Interviewer: What chemical problem does this site pose?

Designer: The target is a helix-turn-helix transcriptional regulator from Acetobacteraceae, and the site mixes nonpolar surface with negative charge. Its A19, E20 and A23 lie in a helix, D26, V27 and S28 form a loop, and I29, P30 and T31 are helical again. A binder has to cover the nonpolar parts without stranding the polar groups among them. All the structures and binding effects here are predictions, and none is a measurement.

Interviewer: The target sequence is: MSLATRLRTLREHATLGQAEVAAALDVSIPTVSEWESGKKKPSRHRIPALARLFGVSTDYLLSGQELRLPDRDENGEEESLVALYRAADREVKIAVMTLLRAASDKN

The starting binder, a nanobody numbered sequentially along its chain, is: QVQLVESGGGLVQAGGSLRLSCAASGFTVSTRYMYWYRQAPGKEREWVAAIGKSGSSTEYADSVKGRFTISRDNAKNTVYLQMNSLKPEDTAVYYCYVHIFSSYWGQGTQVTVSA

Modelled complex:
Amino acid sequence: MSLATRLRTLREHATLGQAEVAAALDVSIPTVSEWESGKKKPSRHRIPALARLFGVSTDYLLSGQELRLPDRDENGEEESLVALYRAADREVKIAVMTLLRAASDKN
Amino acid sequence: QVQLVESGGGLVQAGGSLRLSCAASGFTVSTRYMYWYRQAPGKEREWVAAIGKSGSSTEYADSVKGRFTISRDNAKNTVYLQMNSLKPEDTAVYYCYVHIFSSYWGQGTQVTVSA
């Protein structure tokens, strides 16, 4: 999926018109139309603002893939999880990964 | 409250010229992108020209480049469309447009270009 198609899809899913995107990015409406048709690409400095507008990462916007990492580890729980996993024996490691994979696949 | 009032339309022979005006109230034209659109009978409304904030840049549809000029008079809070070398296919209702949290359209002004 191209950046142009991803921009159009994200805008439509957010129920925004091209005029609303143009206003948010301080560009003309035809400029947004040209981004969505692939005639032009948004300049690099506009990518963060587009990502914020659509509530996605810049990595997703540019590549179509998103790493679902937490933005922050508020209680140190991720560091503790890693430490506990490293200390666990092999069978516990397998069980933890089996549970996490099952939960992820259902979602 | 935002209002846009177009004027300057009329009947003109092919090759002729007209200047359209869009008088704006309720906002300052230099603080927004301003647009002209047109709609011919039986066709969808199409973009014609845009002018950026503070007179920065102008943009035109390919069908009108070199013939039409969009401009702004900030003292009169008015946007213009100078249309030269008019063709029968330019016949349409011309609309002024702005987006300020919502879309605002004028009532339109008829331009008719006779062969």
């Amino acid at each position: 999926m191209s950046l142009a198609t991803r921009l159009r899809t994200l805008r439509e899913h957010a129920t925004l018109g091209q005029a609303e995107v143009a206003a948010a990015l301080d560009v003309s409406i035809p400029t947004v139309s040209e981004w969505e048709s692939g005639k032009k690409k948004p300049s690099r400095h506009r990518i963060p603002a587009l990502a914020r507008l659509f509530g996605v990462s810049t990595d997703y916007l540019l590549s179509g893939q998103e790493l679902r990492l937490p933005d922050r580890d508020e209680n140190g729980e991720e560091e503790s999880l890693v430490a506990l996993y490293r200390a666990a024996d092999r069978e516990v490691k397998i069980a933890v990964m089996t549970l996490l994979r099952a939960a992820s696949d259902k979602n | 409250q935002v209002q846009l009032v177009e004027s300057g339309g009329g009947l003109v022979q092919a090759g002729g010229s007209l200047r359209l005006s869009c008088a704006a109230s309720g906002f300052t034209v230099s603080t927004r992108y301003m647009y002209w659109y047109r709609q011919a009978p039986g066709k969808e409304r199409e973009w014609v020209a845009a002018i950026g904030k503070s007179g920065s840049s102008t943009e035109y549809a390919d069908s009108v480049k070199g013939r039409f000029t969009i401009s702004r008079d900030n003292a009169k809070n008015t946007v213009y469309l100078q249309m030269n070398s008019l063709k029968p296919e330019d016949t349409a209702v011309y609309y002024c447009y702005v987006h300020i949290f919502s879309s605002y359209w004028g009532q339109g002004t008829q331009v008719t270009v006779s062969a």

How do the two meet?

Designer: In the binder's CDR1, Y33 rests against target V27 and S28, while Y35 touches I29 and P30 and hydrogen-bonds to the I29 backbone. Framework W47 also meets P30. In CDR2, K53 forms a salt bridge with target D26, and E59 hydrogen-bonds to S28. In CDR3, Y97 lies against target I29 and H99 against A19.

Interviewer: The first step mutates the binder with Y35D. What happens?

Designer: Predicted binding is far weaker than for the start, which remains the current lead. Tyrosine covers target I29 and P30 while reaching the backbone with a hydrogen bond. Aspartate is short and charged, probably a poor match for that nonpolar surface. The variant has no reliable placement on the target, so its own contacts are unknown.

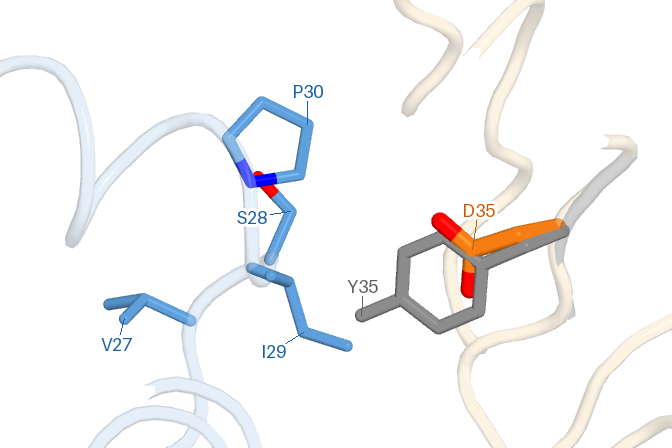
Y35D is laid onto the earlier design's pose near target V27, S28, I29 and P30, with the old side chain gray, the new one orange and target residues blue. Throughout, dashed lines are the polar contacts of just the one model drawn; the text follows the consensus of the predictions, so the two can differ.

Interviewer: What about Y35I+Y97M?

Designer: This pair scores far below the current lead and is dropped. Both binder tyrosines touch target I29, and their replacements leave the binding arrangement uncertain. Isoleucine and methionine are nonpolar, but neither has a flat ring or a hydroxyl. Greasiness alone may be insufficient here, though the two effects can't be separated.

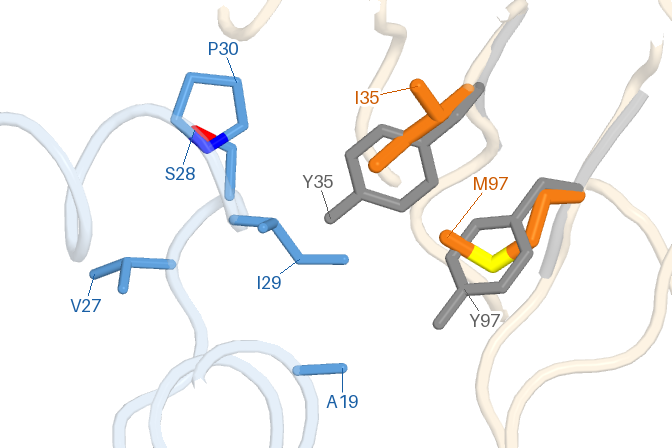
Y35I+Y97M is overlaid on the earlier pose, with target A19, V27, S28, I29 and P30.

Interviewer: How does H99Y fare?

Designer: It is predicted to bind better and becomes the current lead. Histidine at this CDR3 position meets only target A19, whereas tyrosine extends along the helix to E20 and A23 as well. Alanines leave a fairly flat helix surface, which the longer aromatic side chain plausibly covers more fully.

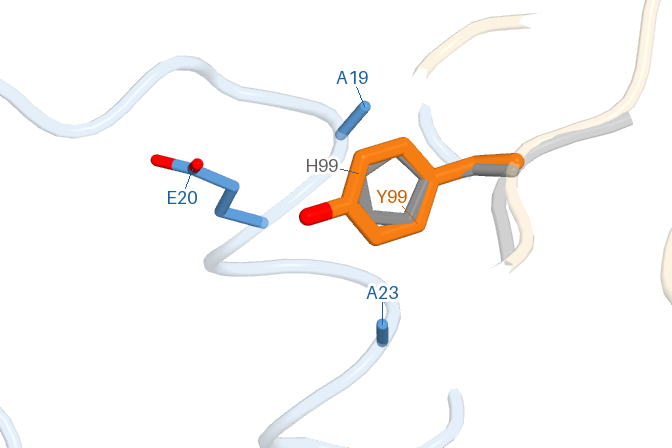
H99Y is shown beside target A19, E20 and A23.

Interviewer: From there, what does K53G+Y99F do?

Designer: The predicted effect is strongly negative, so the current lead stands. Glycine removes the charge that pairs with target D26, and phenylalanine removes the hydroxyl from the ring lying along A19, E20 and A23. No dependable complex emerges, and either loss could be responsible.

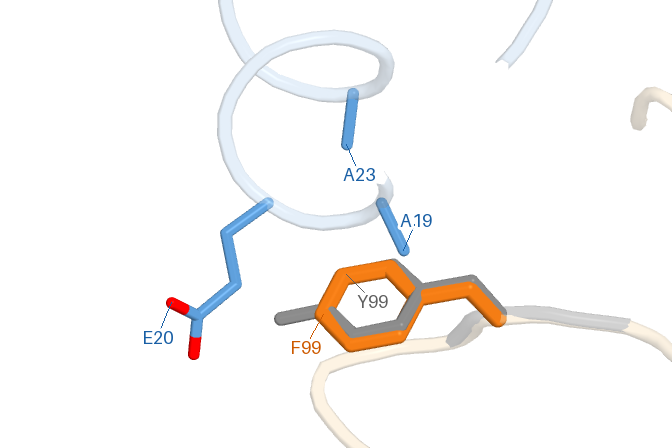
Y99F, from K53G+Y99F, is placed on the earlier pose by target A19, E20 and A23.

Interviewer: And Y33F+Y35K?

Designer: That is expected to be a much weaker binder, and it isn't kept. Phenylalanine preserves the ring that meets target V27 and S28, but lysine puts a flexible, charged chain where a ring covers I29 and P30. Lysine is the bigger chemical change, although with both mutated and the placement unresolved, it is only a suspect.

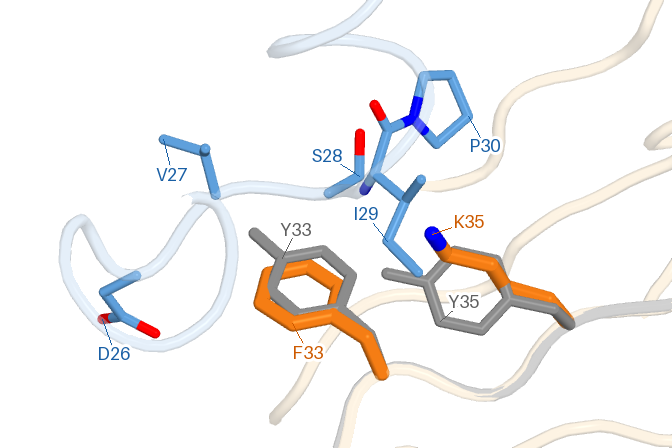
Y33F+Y35K is superimposed on the earlier pose alongside target D26, V27, S28, I29 and P30.

Interviewer: What comes of Y99W?

Designer: It is predicted to bind far worse, so Y99 stays. Tyrosine lies along target A19, E20 and A23, while the tryptophan variant finds no convincing fit. Since both histidine and tyrosine are accommodated, I infer that the broader double ring is the wrong shape for this space.

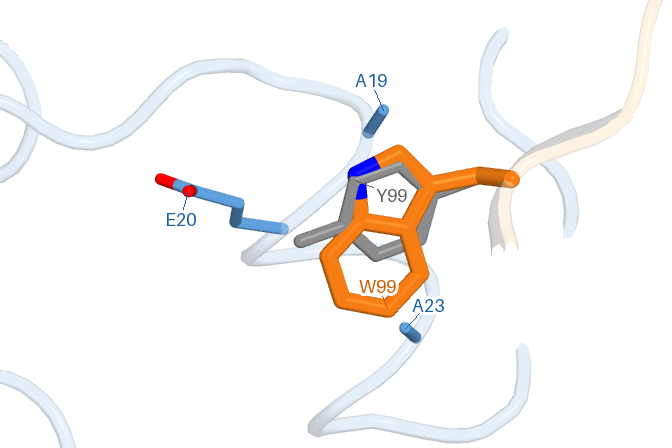
Y99W is laid onto the earlier pose next to target A19, E20 and A23.

Interviewer: How does Y35M compare?

Designer: It scores far below the current lead and is set aside. Methionine could in principle cover some of target I29 and P30, but it can't reproduce tyrosine's hydrogen bond to the backbone, and the model settles on no clear complex. This single mutation suggests that the position needs more than nonpolar bulk.

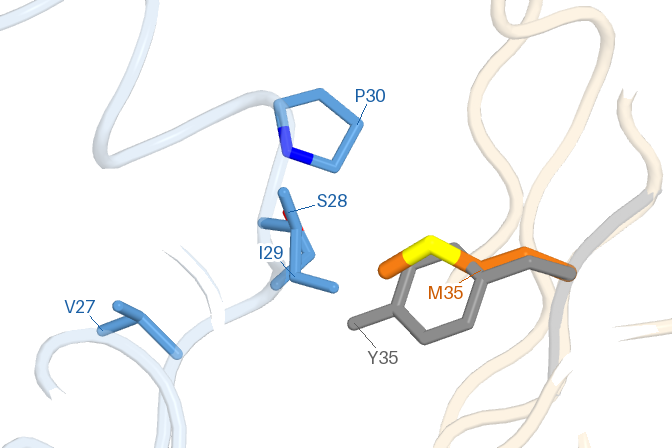
Y35M is overlaid on the earlier pose with target V27, S28, I29 and P30.

Interviewer: What is the result of Y33W?

Designer: Predicted binding is stronger, and this becomes the current lead. Tryptophan keeps tyrosine's contact with target V27 and S28 and adds a hydrogen bond to D26, for which its ring NH is a natural donor. Elsewhere, binder Y35 now touches S28, K53 nestles against D26, and Y99 hydrogen-bonds to E20. The gain may therefore reflect a snugger fit across the site.

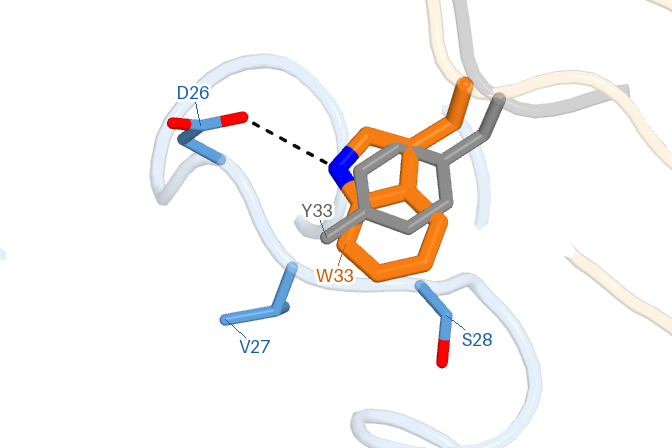
Y33W appears with target D26, V27 and S28.

Interviewer: What about the binder's T28A?

Designer: Predicted binding is essentially unchanged, and the current lead keeps its threonine. Neither side chain at this CDR1 position makes lasting contact with the target, which fits the neutral result.

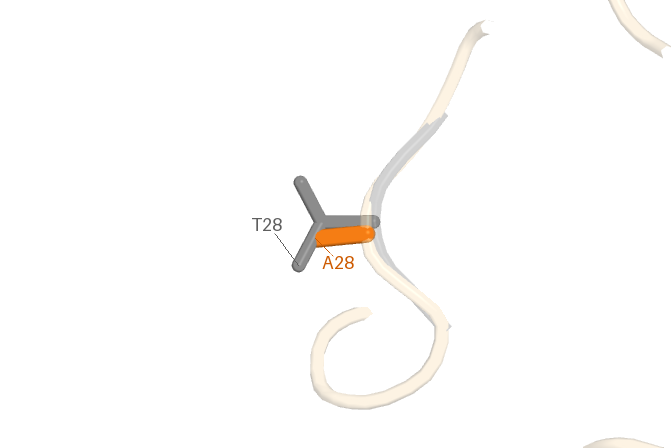
The binder's T28A is shown, with no target residue close enough to be drawn.

Interviewer: How does K53H+E59T turn out?

Designer: It is expected to be a far weaker binder and is not adopted. Histidine still touches target D26, but a hydrogen bond replaces the salt bridge. Threonine, shorter than glutamate, loses the hydrogen bond to S28 and only grazes that residue. Both CDR2 links to the target loop change together, so this step alone can't divide the cost.

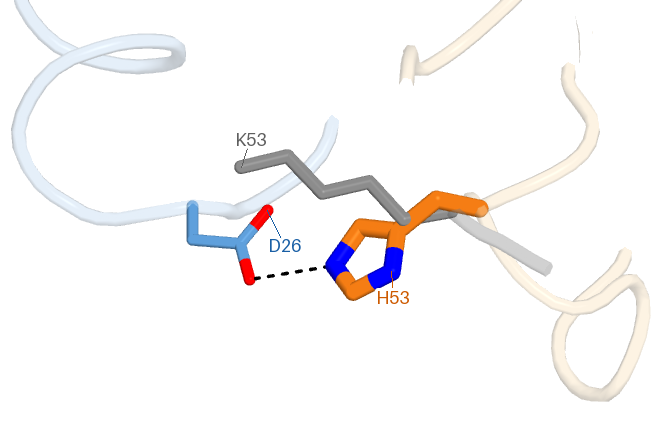
K53H, from K53H+E59T, is shown beside target D26.

Interviewer: And K53H by itself?

Designer: It is predicted to bind worse than the current lead, so K53 stays. Again the salt bridge to target D26 gives way to a hydrogen bond. Histidine is mostly uncharged at neutral pH, which probably makes it a poorer partner for aspartate. The drop is smaller than with E59T included, suggesting that glutamate's reach to S28 matters too.

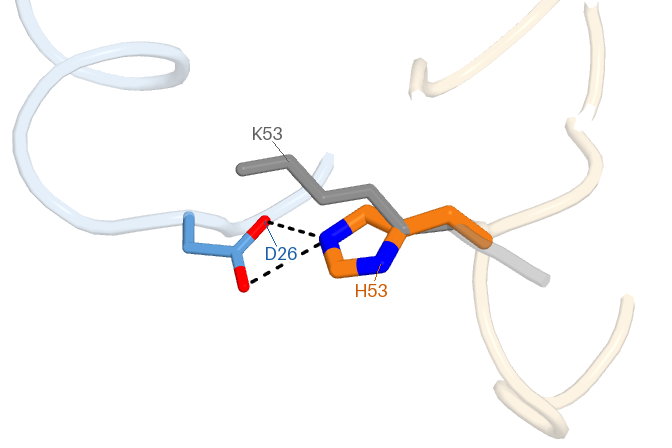
K53H alone is shown with target D26.

Interviewer: What does Y97S do?

Designer: The predicted effect is negative, and Y97 is retained. Its ring rests against target I29, whereas serine makes no persistent contact with the target. The likely cost is leaving part of that nonpolar side chain uncovered.

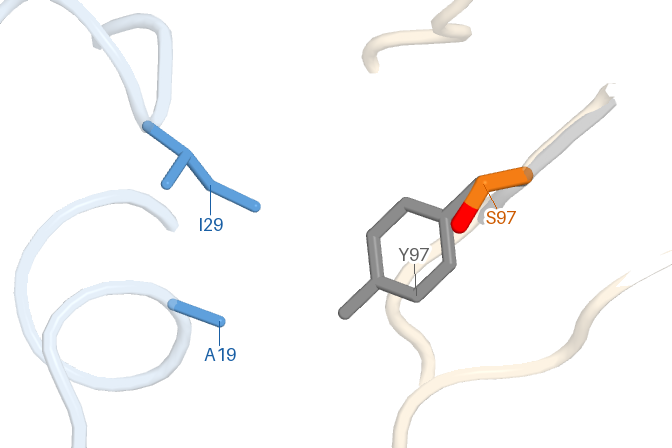
Y97S is shown near target A19 and I29.

Interviewer: What happens with Y35G+Y97K?

Designer: Predicted binding is much weaker, leaving the current lead in place. Glycine strips away the side chain that spans target S28, I29 and P30 and bonds to the backbone, while lysine brings charge to the other position facing I29. Both plausibly hurt, but there is no trustworthy structure to show how.

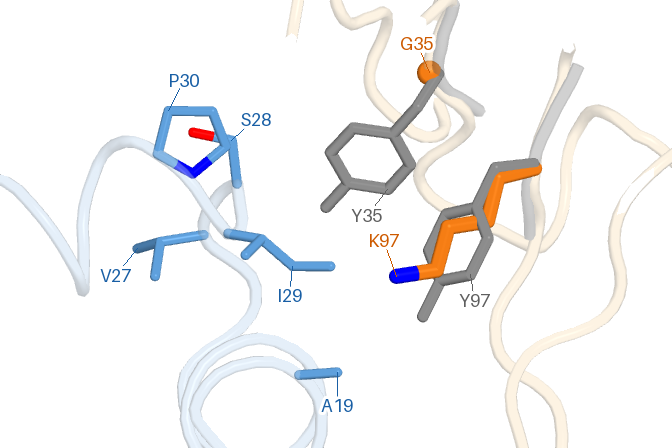
Y35G+Y97K is placed on the earlier pose with target A19, V27, S28, I29 and P30.

Interviewer: How about W33Y+Y99P?

Designer: It scores far below the current lead and is discarded. The reversal at 33 gives up the tryptophan that bonds to target D26. Proline removes the ring that covers the helix and bonds to E20, and it also constrains the CDR3 backbone. An earlier lead has Y33 and a defined interface, whereas this variant's placement is uncertain, so proline is probably the main problem.

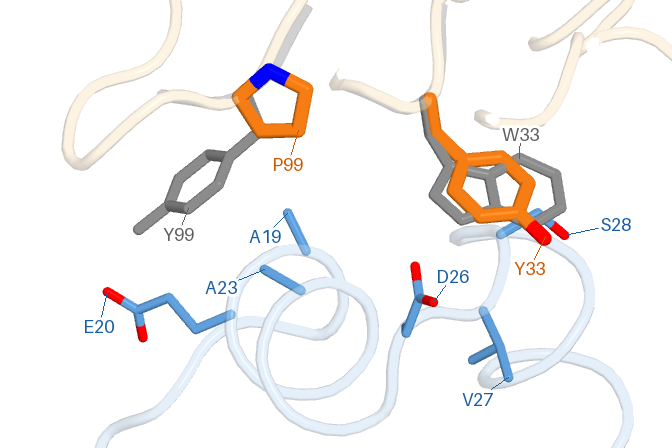
W33Y+Y99P is shown with target A19, E20, A23, D26, V27 and S28.

Interviewer: What is the outcome for Y35S+K53R?

Designer: This variant is predicted to bind far worse, so neither mutation carries forward. Serine has a hydroxyl but lacks tyrosine's reach to the target's I29 backbone and its coverage of S28 through P30. Arginine keeps a positive charge that could pair with D26. With the complex unresolved and position 35 also changed, arginine can't be judged separately.

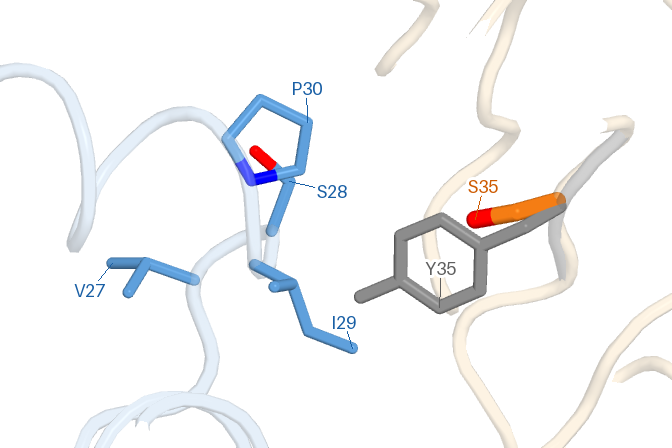
Y35S, from Y35S+K53R, is overlaid on the earlier pose by target V27, S28, I29 and P30.

Interviewer: And G55S+F101D?

Designer: It is expected to be a stronger binder and takes over as the current lead. Neither position 55 in CDR2 nor 101 in CDR3 touches the target consistently, before or after, and binder Y35 actually loses its contact with P30. The contacts don't explain the gain, and neither mutation can be credited alone.

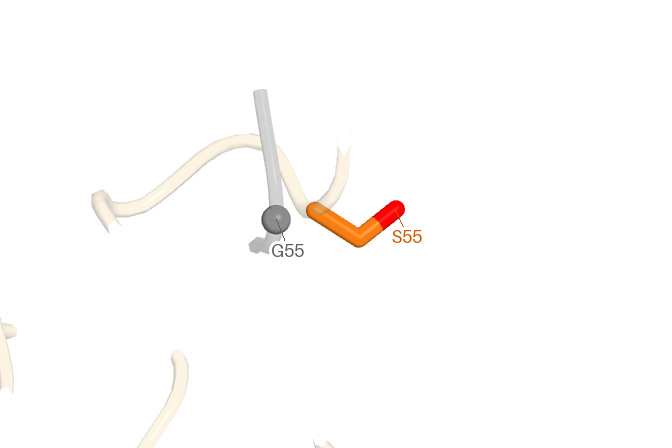
G55S, from G55S+F101D, is shown with no target residue near enough to be drawn.

Interviewer: What does Y35R+Y97L give?

Designer: The predicted effect is strongly negative, and the current lead holds. Arginine replaces the ring that meets target S28 and I29 and bonds to the backbone, and leucine offers I29 a smaller surface than Y97 does. No credible arrangement results. That matches the other replacements of Y35, though leucine may contribute.

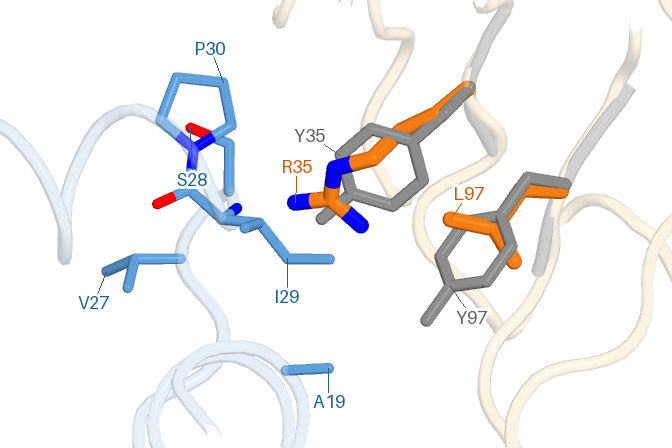
Y35R+Y97L is laid onto the earlier pose with target A19, V27, S28, I29 and P30.

Interviewer: Which design comes out best overall?

Designer: The one carrying Y33W+G55S+H99Y+F101D. It is predicted to bind far better than the start, and its interface is modelled with confidence.

Its sequence is: QVQLVESGGGLVQAGGSLRLSCAASGFTVSTRWMYWYRQAPGKEREWVAAIGKSSSSTEYADSVKGRFTISRDNAKNTVYLQMNSLKPEDTAVYYCYVYIDSSYWGQGTQVTVSA

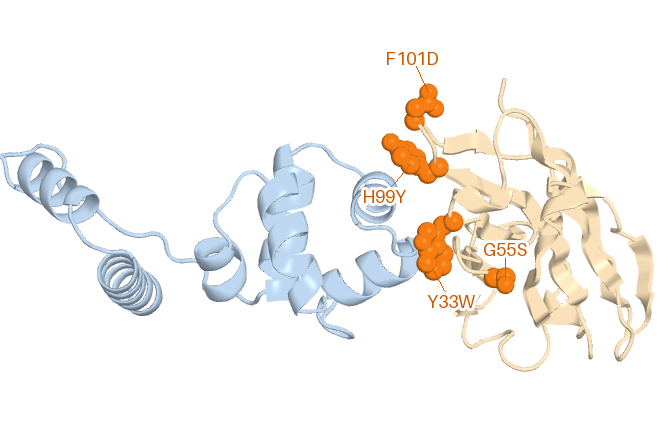
The whole final complex has the target in pale blue, the binder in pale orange and the side chains that differ from the start as orange spheres.

Interviewer: So what does this target want from a binder?

Designer: The predictions favor aromatic rings that cover the surface while also making hydrogen bonds. That means tryptophan at binder position 33 for target D26, V27 and S28, tyrosine at 35 for S28 and I29 with its backbone, and tyrosine at 99 for A19, E20 and A23. Y97 adds coverage of I29, and W47, never varied here, meets P30. Around the target loop, they favor a positive lysine at 53 for D26 and a long glutamate at 59 for S28. S55 and D101 are favored as a pair, for unclear reasons.

They argue most consistently against replacing Y35, since every variant lacking it is predicted to bind far worse, although no other aromatic is tried there. They also disfavor tryptophan or proline at 99, histidine at 53, and shortening 59 to threonine or 97 to serine.